The target is the CRISPR-associated endoribonuclease Cas2 from Actinomycetes.

Target sequence: MELLITYDVDTTTPEGERRLRRVAKICEGIGHRVQKSVFEVVCTPPQRLHLEAHLQATIDPTLDSVRIYHLDRGTFHTAKHLGAAIDAAHHDPLII

Starting nanobody, numbered sequentially along the chain: QVQLQESGGGLVQAGGSLRLSCAASGRTSSILTMGWFRQAPGKEREFVATIVWSNGSTYYTDSVKGRFTISRDNAKNTVYLQMNSLKPDDTAVYYCAANLIDDDYYGYGDEYRYWGQGTQVTVSS

Structure prediction before any mutation:
């Protein structure tokens, strides 16, 4: 299955900065960063369950938010990227 | 770090039931998920079921849905696998597995970091 994960972590405190780093590490462990706070993930159903539980246990639900979009298989291949890329490992080379 | 010890395996007739237990010790306050895997002779280890420790959410492989139930007792740091309507094809070594909330490991659902030594389940026809 394909997941698009976006997050917004409150970094106004040192604790918030630590939560941001941990959220990023969780996503990096299973997915590919496409923007500062956006990841593309290809996973199995048990991996999804674990990922969601890990993110839930890491964020502060009163300060932070995470959106997880469940996408049809093959959706990432159709994505069009304009401008600078952070990492192209999951995408075709940029061709205009 | 966590240690896992399975129990409750054995020999049972087809159509029978068994309840497996897996007790966790060590850094049990950091448990995120626990699950069961199995390996039959000559086959690769396969995922059976998983449970999220905090909220009890579960997922099962298709071949055990409706027959097996995973559950947990947070006070005892123990996960259970209730196996009903057992078939000869369920014969395997059953492994308990766990993932922790840990800065050093951000793994994936079927590649758990911590494993028990396994318990044999044999279903006779």
């Amino acid at each position: 299955m394909e997941l698009l994960i976006t997050y917004d972590v409150d970094t106004t405190t040192p604790e918030g900065e630590r939560r941001l780093r941990r959220v990023a590490k969780i996503c990096e462990g299973i997915g590919h960063r496409v923007q500062k706070s956006v990841f593309e993930v290809v996973c199995t159903p048990p991996q999804r369950l674990h990922l969601e539980a890990h993110l839930q246990a890491t964020i502060d639900p009163t300060l932070d938010s995470v959106r997880i979009y469940h996408l049809d298989r093959g959706t990432f291949h159709t994505a069009k990227h304009l401008g600078a890329a952070i990492d192209a490992a999951h995408h075709d080379p940029l061709i205009i | 770090q966590v240690q896992l010890q399975e129990s409750g395996g054995g020999l049972v007739q087809a159509g029978g039931s068994l309840r497996l237990s897996c007790a966790a010790s060590g850094r049990t306050s950091s448990i995120l998920t626990m699950g069961w895997f199995r390996q039959a002779p000559g086959k690769e280890r396969e995922f059976v079921a998983t449970i999220v420790w905090s909220n009890g959410s579960t997922y099962y492989t298709d071949s055990v849905k409706g027959r097996f139930t995973i559950s947990r007792d947070n006070a005892k740091n123990t996960v259970y696998l209730q196996m009903n309507s057992l078939k000869p094809d369920d014969t395997a070594v059953y492994y308990c597995a766990a993932n922790l909330i840990d800065d050093d490991y951000y793994g994936y659902g079927d590649e758990y970091r911590y494993w028990g030594q396994g318990t044999q389940v044999t279903v006779s026809s």

All structures and binding outcomes here are computed predictions, with no experiment behind them.

If we introduce I101V in the binder's CDR3, we can expect binding to hold steady. Valine is one carbon shorter than isoleucine but still rests against the target's A57, and its backbone picks up a hydrogen bond to the target's H54. Meanwhile, binder D103 loses its salt bridge to target R22. Gain and loss may roughly cancel, and the starting design remains the baseline.

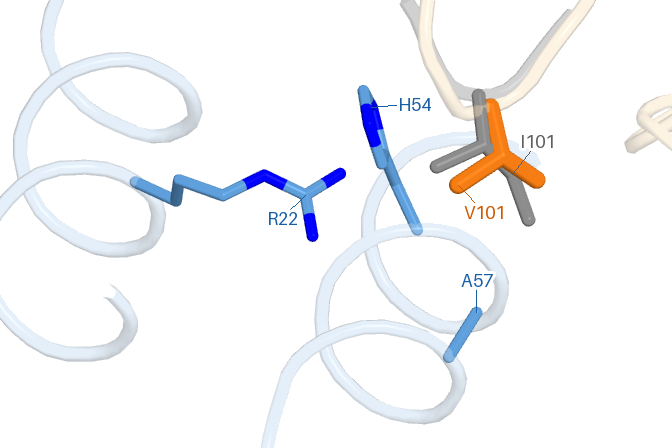
I101V near the target's R22, H54 and A57, with the old side chain in gray, the new one in orange and target residues in blue. In every panel, a dashed line is a polar contact in that particular model; a bond that most other predictions lack is treated as absent in the text.

The S57D+D102E+D103F+G107Y change seems to hurt predicted binding badly, leaving no reliable model of the complex. In the baseline, binder S57 and D102 only graze the target's L49 and H54, respectively, and G107 has no consistent contact. D103 forms salt bridges with target R18 and R22, which phenylalanine cannot do. That loss could matter, as could a bulky tyrosine replacing a flexible glycine in CDR3, but the four substitutions cannot be judged separately.

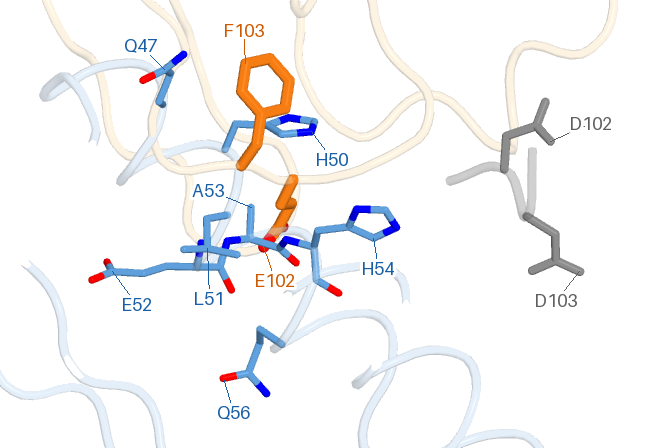
D102E and D103F laid onto the baseline pose, with the target's Q47, H50, H54 and nearby residues.

Once S57P is made in CDR2, binding is expected to stay level with the baseline. Proline brushes the target's L49 just as lightly as serine does. This edge position apparently accepts a more rigid backbone without profiting from it, so we keep serine.

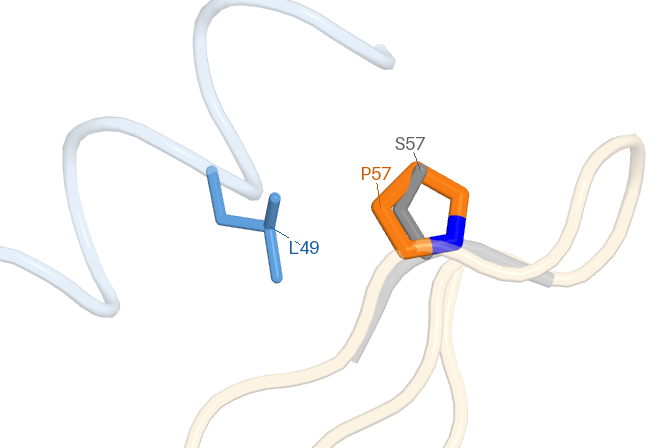
S57P beside the target's L49.

In the V52L variant, the predicted interaction with the target is greatly weakened. Binder V52, in CDR2, sits against the target's A53, whereas the leucine version finds no convincing binding position. Both side chains are hydrophobic, so size or shape is the likely problem: alanine lets its neighbor come close to the helix, and there may be no room for a longer side chain.

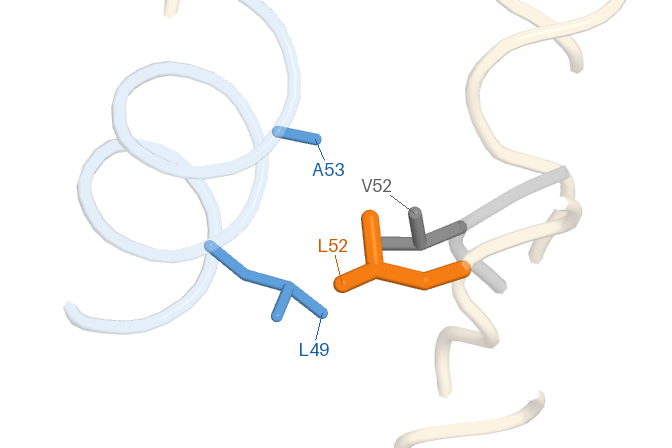
V52L with the target's L49 and A53.

Against the baseline, D102P likely loses on binding by a wide margin. The aspartate makes only glancing contact with target H54, yet with proline the complex cannot be modelled reliably. So faint a contact does not explain the result. Proline restricts the backbone and removes its amide hydrogen, which may upset the shape of CDR3 between the contacting residues I101 and D103.

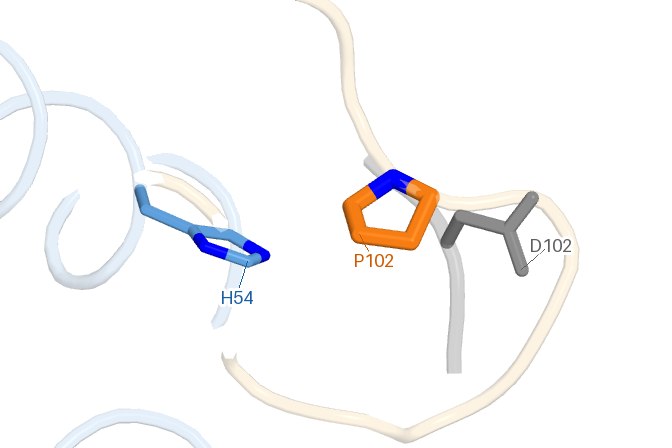
D102P near the target's H54.

If we introduce T33V+N99Q+Y106W+G109R, the prediction is tighter binding. In CDR1, valine keeps threonine's packing against target H50 but gives up the hydrogen bond. In CDR3, Y106 lies against the target's K25, I26 and H54; the larger tryptophan instead covers G29, I30, H50 and L51 and hydrogen bonds to the backbone of I26. Q99 and R109 make no lasting contact, where their predecessors made only faint ones.

Elsewhere, binder E111 now packs against and hydrogen bonds to target Q47, while D103 loses its salt bridge to R18. A broad indole ring on a largely nonpolar patch is a plausible source of the gain, but no substitution is isolated here. All four go into the new baseline.

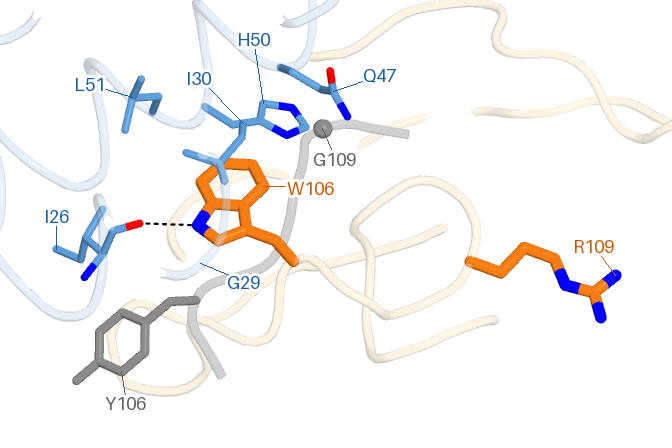
Y106W and G109R, with the old binder laid onto the new pose, among the target's I26, G29, I30, Q47, H50 and L51.

The S57A change seems to do little for predicted binding. The binder's new methyl side chain settles against target L49, a natural nonpolar pairing, and binder E111 gains contact with H50. However, W106 loses its hydrogen bond to the backbone of target I26. With no clear net benefit, serine stays.

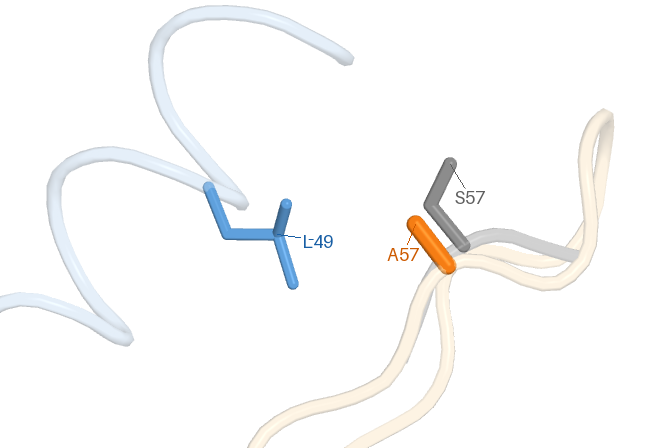
The binder's S57A substitution next to the target's L49.

Once Y59K is made, binding is expected to fall far below the baseline. This CDR2 tyrosine lies against the target's P45 and P46, and with lysine there is no trustworthy pose. Aromatic faces pair well with proline rings, so a flexible, charged chain is probably a poor substitute on this surface.

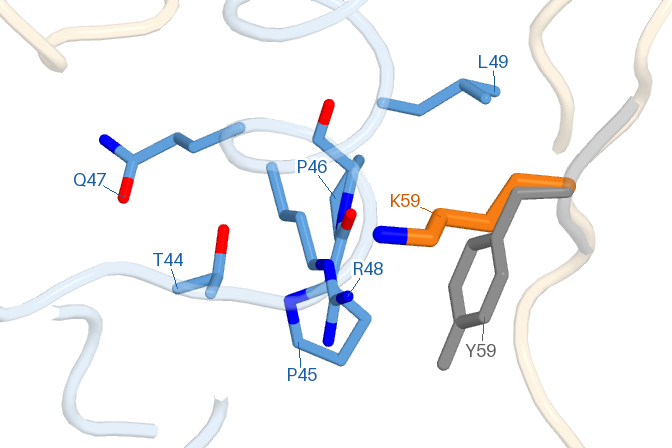
Y59K laid onto the baseline pose, beside target residues T44 through L49, including P45 and P46.

In the V33T+I101P+D102G+Y105P variant, the modelled interaction is much weaker, with no dependable pose. V33T restores the original threonine by target H50. The other substitutions all alter the CDR3 backbone, although D102 only skims target R22 and Y105 has no stable contact. I101, in this baseline, touches target A57 and makes a backbone hydrogen bond to H54. Two prolines and a glycine could well reshape the loop that presents it, though we cannot single out a culprit.

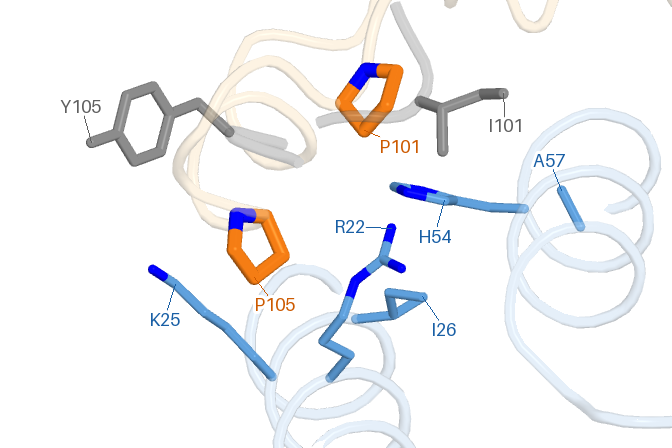
I101P and Y105P laid onto the baseline pose, with the target's R22, K25, I26, H54 and A57.

Against the baseline, V52R likely loses heavily on binding. The binder's valine now nestles against both L49 and A53 of the target, and arginine yields no credible complex. A long, charged side chain would plausibly crowd this small hydrophobic spot, in keeping with the earlier leucine result.

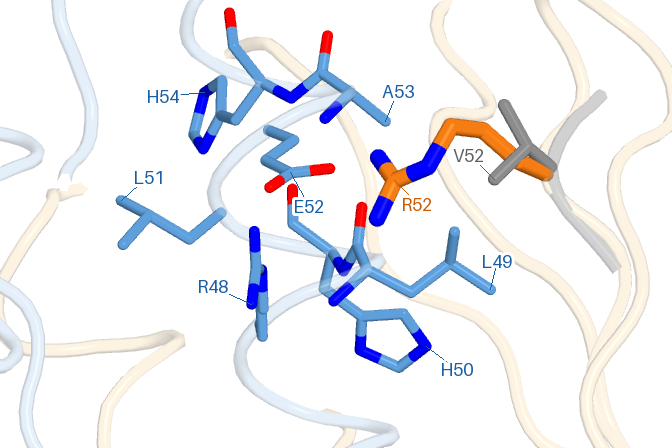
V52R laid onto the baseline pose, facing target residues R48 through H54, including L49 and A53.

If we introduce V52L on the current baseline, we again see much looser predicted binding. Valine's fit against target L49 and A53 gives way to a complex that cannot be placed with confidence. The same result in two backgrounds strengthens the inference that space here is tight.

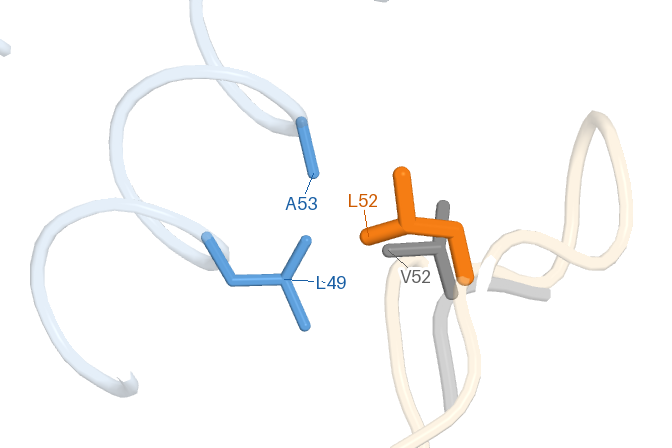
V52L on the current baseline, with the target's L49 and A53.

The Y112E change seems to leave predicted binding about where it is. This CDR3 tyrosine packs against and hydrogen bonds to target H50, while glutamate makes no persistent contact. Binder Y108 gains contact with H50, perhaps compensating. W106 also loses its contact with target L51 and its hydrogen bond to I26, and E111 loses its hydrogen bond to Q47. The contacts do not fully explain a tie, but the tyrosine looks dispensable. The baseline is unchanged.

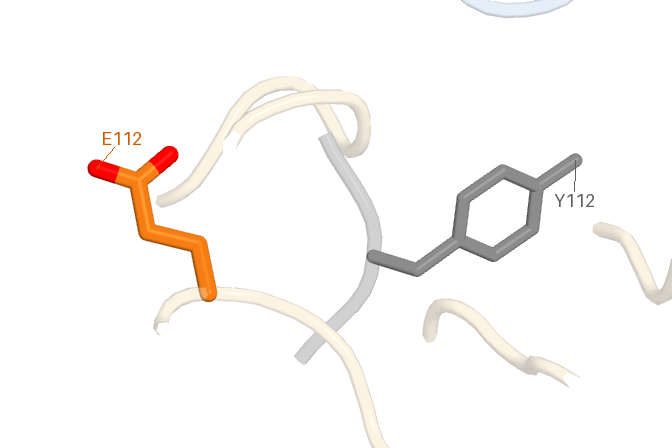
Y112E, with the old binder laid onto the new pose and no target residue close enough to be drawn.

Once L32I+Y59L+I101D+Y112F is considered, binding is expected to drop sharply, and no reliable pose emerges. Each position touches the target in the baseline: L32 at A53 and H54, Y59 at P45 and P46, I101 at H54 and A57, and Y112 at H50. Removing the aromatic ring at binder position 59 and putting a charge beside the target's nonpolar A57 are both reasonable suspects, but this variant cannot separate them from the milder substitutions.

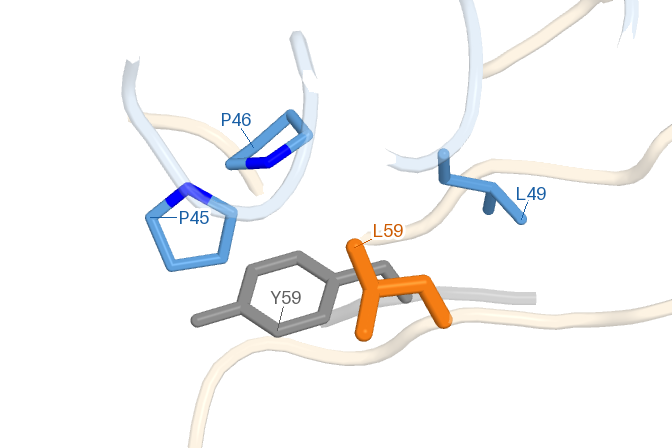
Y59L with the target's P45, P46 and L49.

In the L32I+T50I+Y59W+Y112K variant, the predicted interaction is weakened, and the binder shifts on the target. I32 touches the target's H50 and H54 rather than A53 and H54. Tryptophan at 59 keeps the contacts with P45 and P46 and adds L49. Binder T50, in CDR2, trades its hydrogen bond to target H50 for isoleucine packing against P46, and K112 lets go of H50 altogether. W106 also comes away from target G29, I30 and the I26 backbone. Losing polar partners for H50 may contribute, though the effects are entangled.

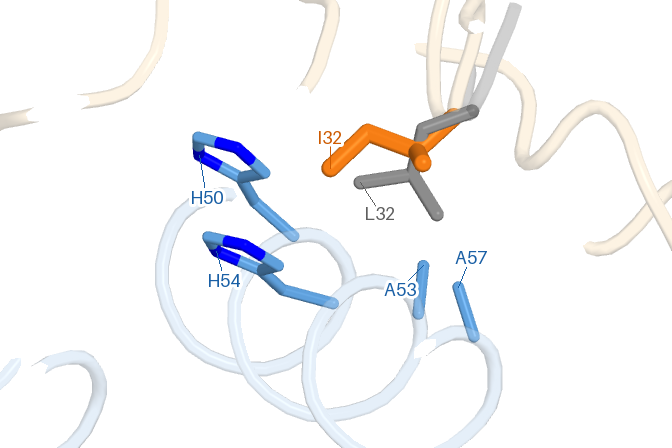
L32I, one of this variant's substitutions, near the target's H50, A53, H54 and A57.

Against the baseline, L32I alone likely wins on binding. This CDR1 residue still meets the target's A53 and H54, but isoleucine branches closer to the backbone, and the pose shifts. Binder Q99 now hydrogen bonds to target H50 and H54, and D110 reaches Q47. W106 again loses its hold on G29, I30 and the I26 backbone, so that loss need not be harmful. The benefit probably comes from reseating the binder against the histidines. L32I joins the baseline, and its result suggests that the trouble in the two preceding variants involves their other substitutions.

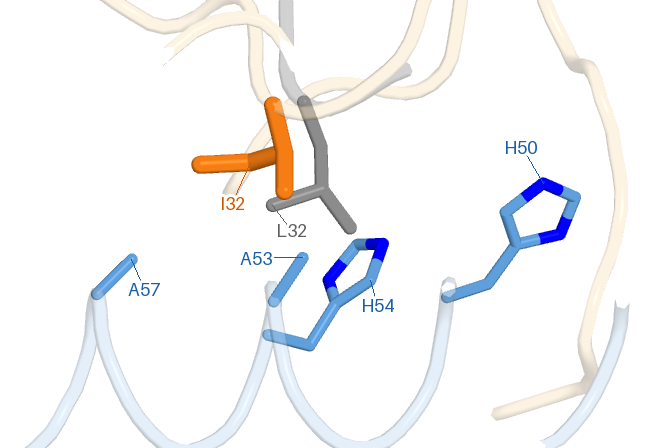
L32I on its own, with the target's H50, A53, H54 and A57.

The Y112F change seems to help predicted binding. Phenylalanine keeps the ring against target H50 but lacks the hydroxyl that hydrogen bonds to it, and Q99 loses its own bond to H50 as well. Those losses do not explain a gain. The Y112E result already suggests that the tyrosine's hydrogen bond is unnecessary, and a plain ring may be easier to bury here. We carry Y112F forward.

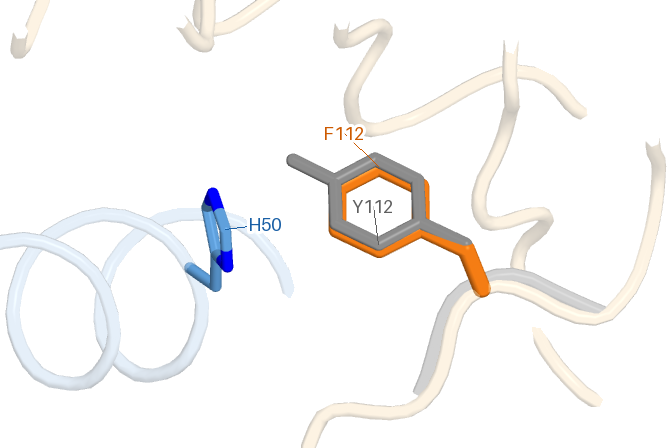
Y112F against the target's H50.

The best design overall is therefore L32I+T33V+N99Q+Y106W+G109R+Y112F. It is predicted to bind far better than the starting nanobody, with a confidently modelled interface.

Final sequence: QVQLQESGGGLVQAGGSLRLSCAASGRTSSIIVMGWFRQAPGKEREFVATIVWSNGSTYYTDSVKGRFTISRDNAKNTVYLQMNSLKPDDTAVYYCAAQLIDDDYWGYRDEFRYWGQGTQVTVSS

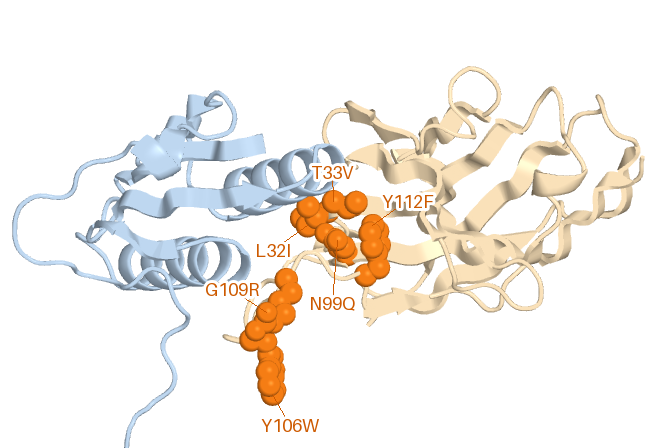
The final complex, with the target in pale blue, the binder in pale orange and the side chains that differ from the start as orange spheres.

On this helical face of Cas2, the predictions favor a binder built around the target's H50 and H54. H50 is surrounded by the binder's nonpolar V33 and F112, with hydrogen bonds from T50 and D110. H54 takes a hydrogen bond from Q99 and packs against I32. Isoleucine over leucine at binder position 32 and phenylalanine over tyrosine at 112 are the improvements supported by single substitutions.

Around that center, the predictions favor a compact valine at binder position 52 against target L49 and A53, tyrosine at 59 against P45 and P46, and a branched hydrophobic residue at 101 against A57. Binder Y108 covers the target's I26, I30, L51 and H54 and hydrogen bonds to the L51 backbone, though it is never varied. W106 arrives with an improvement but is not among the final design's main contacts, so its own value is uncertain. Binder position 57 accepts serine, alanine or proline about equally.

The substitutions to avoid, according to these models, are leucine or arginine at binder position 52, lysine at 59 and proline at 102. Rewriting several residues between 101 and 105 at once also looks risky. Predicted gains favor well-fitting hydrophobic and aromatic side chains with polar partners for the histidines, and an added hydrogen bond is no guarantee of improvement.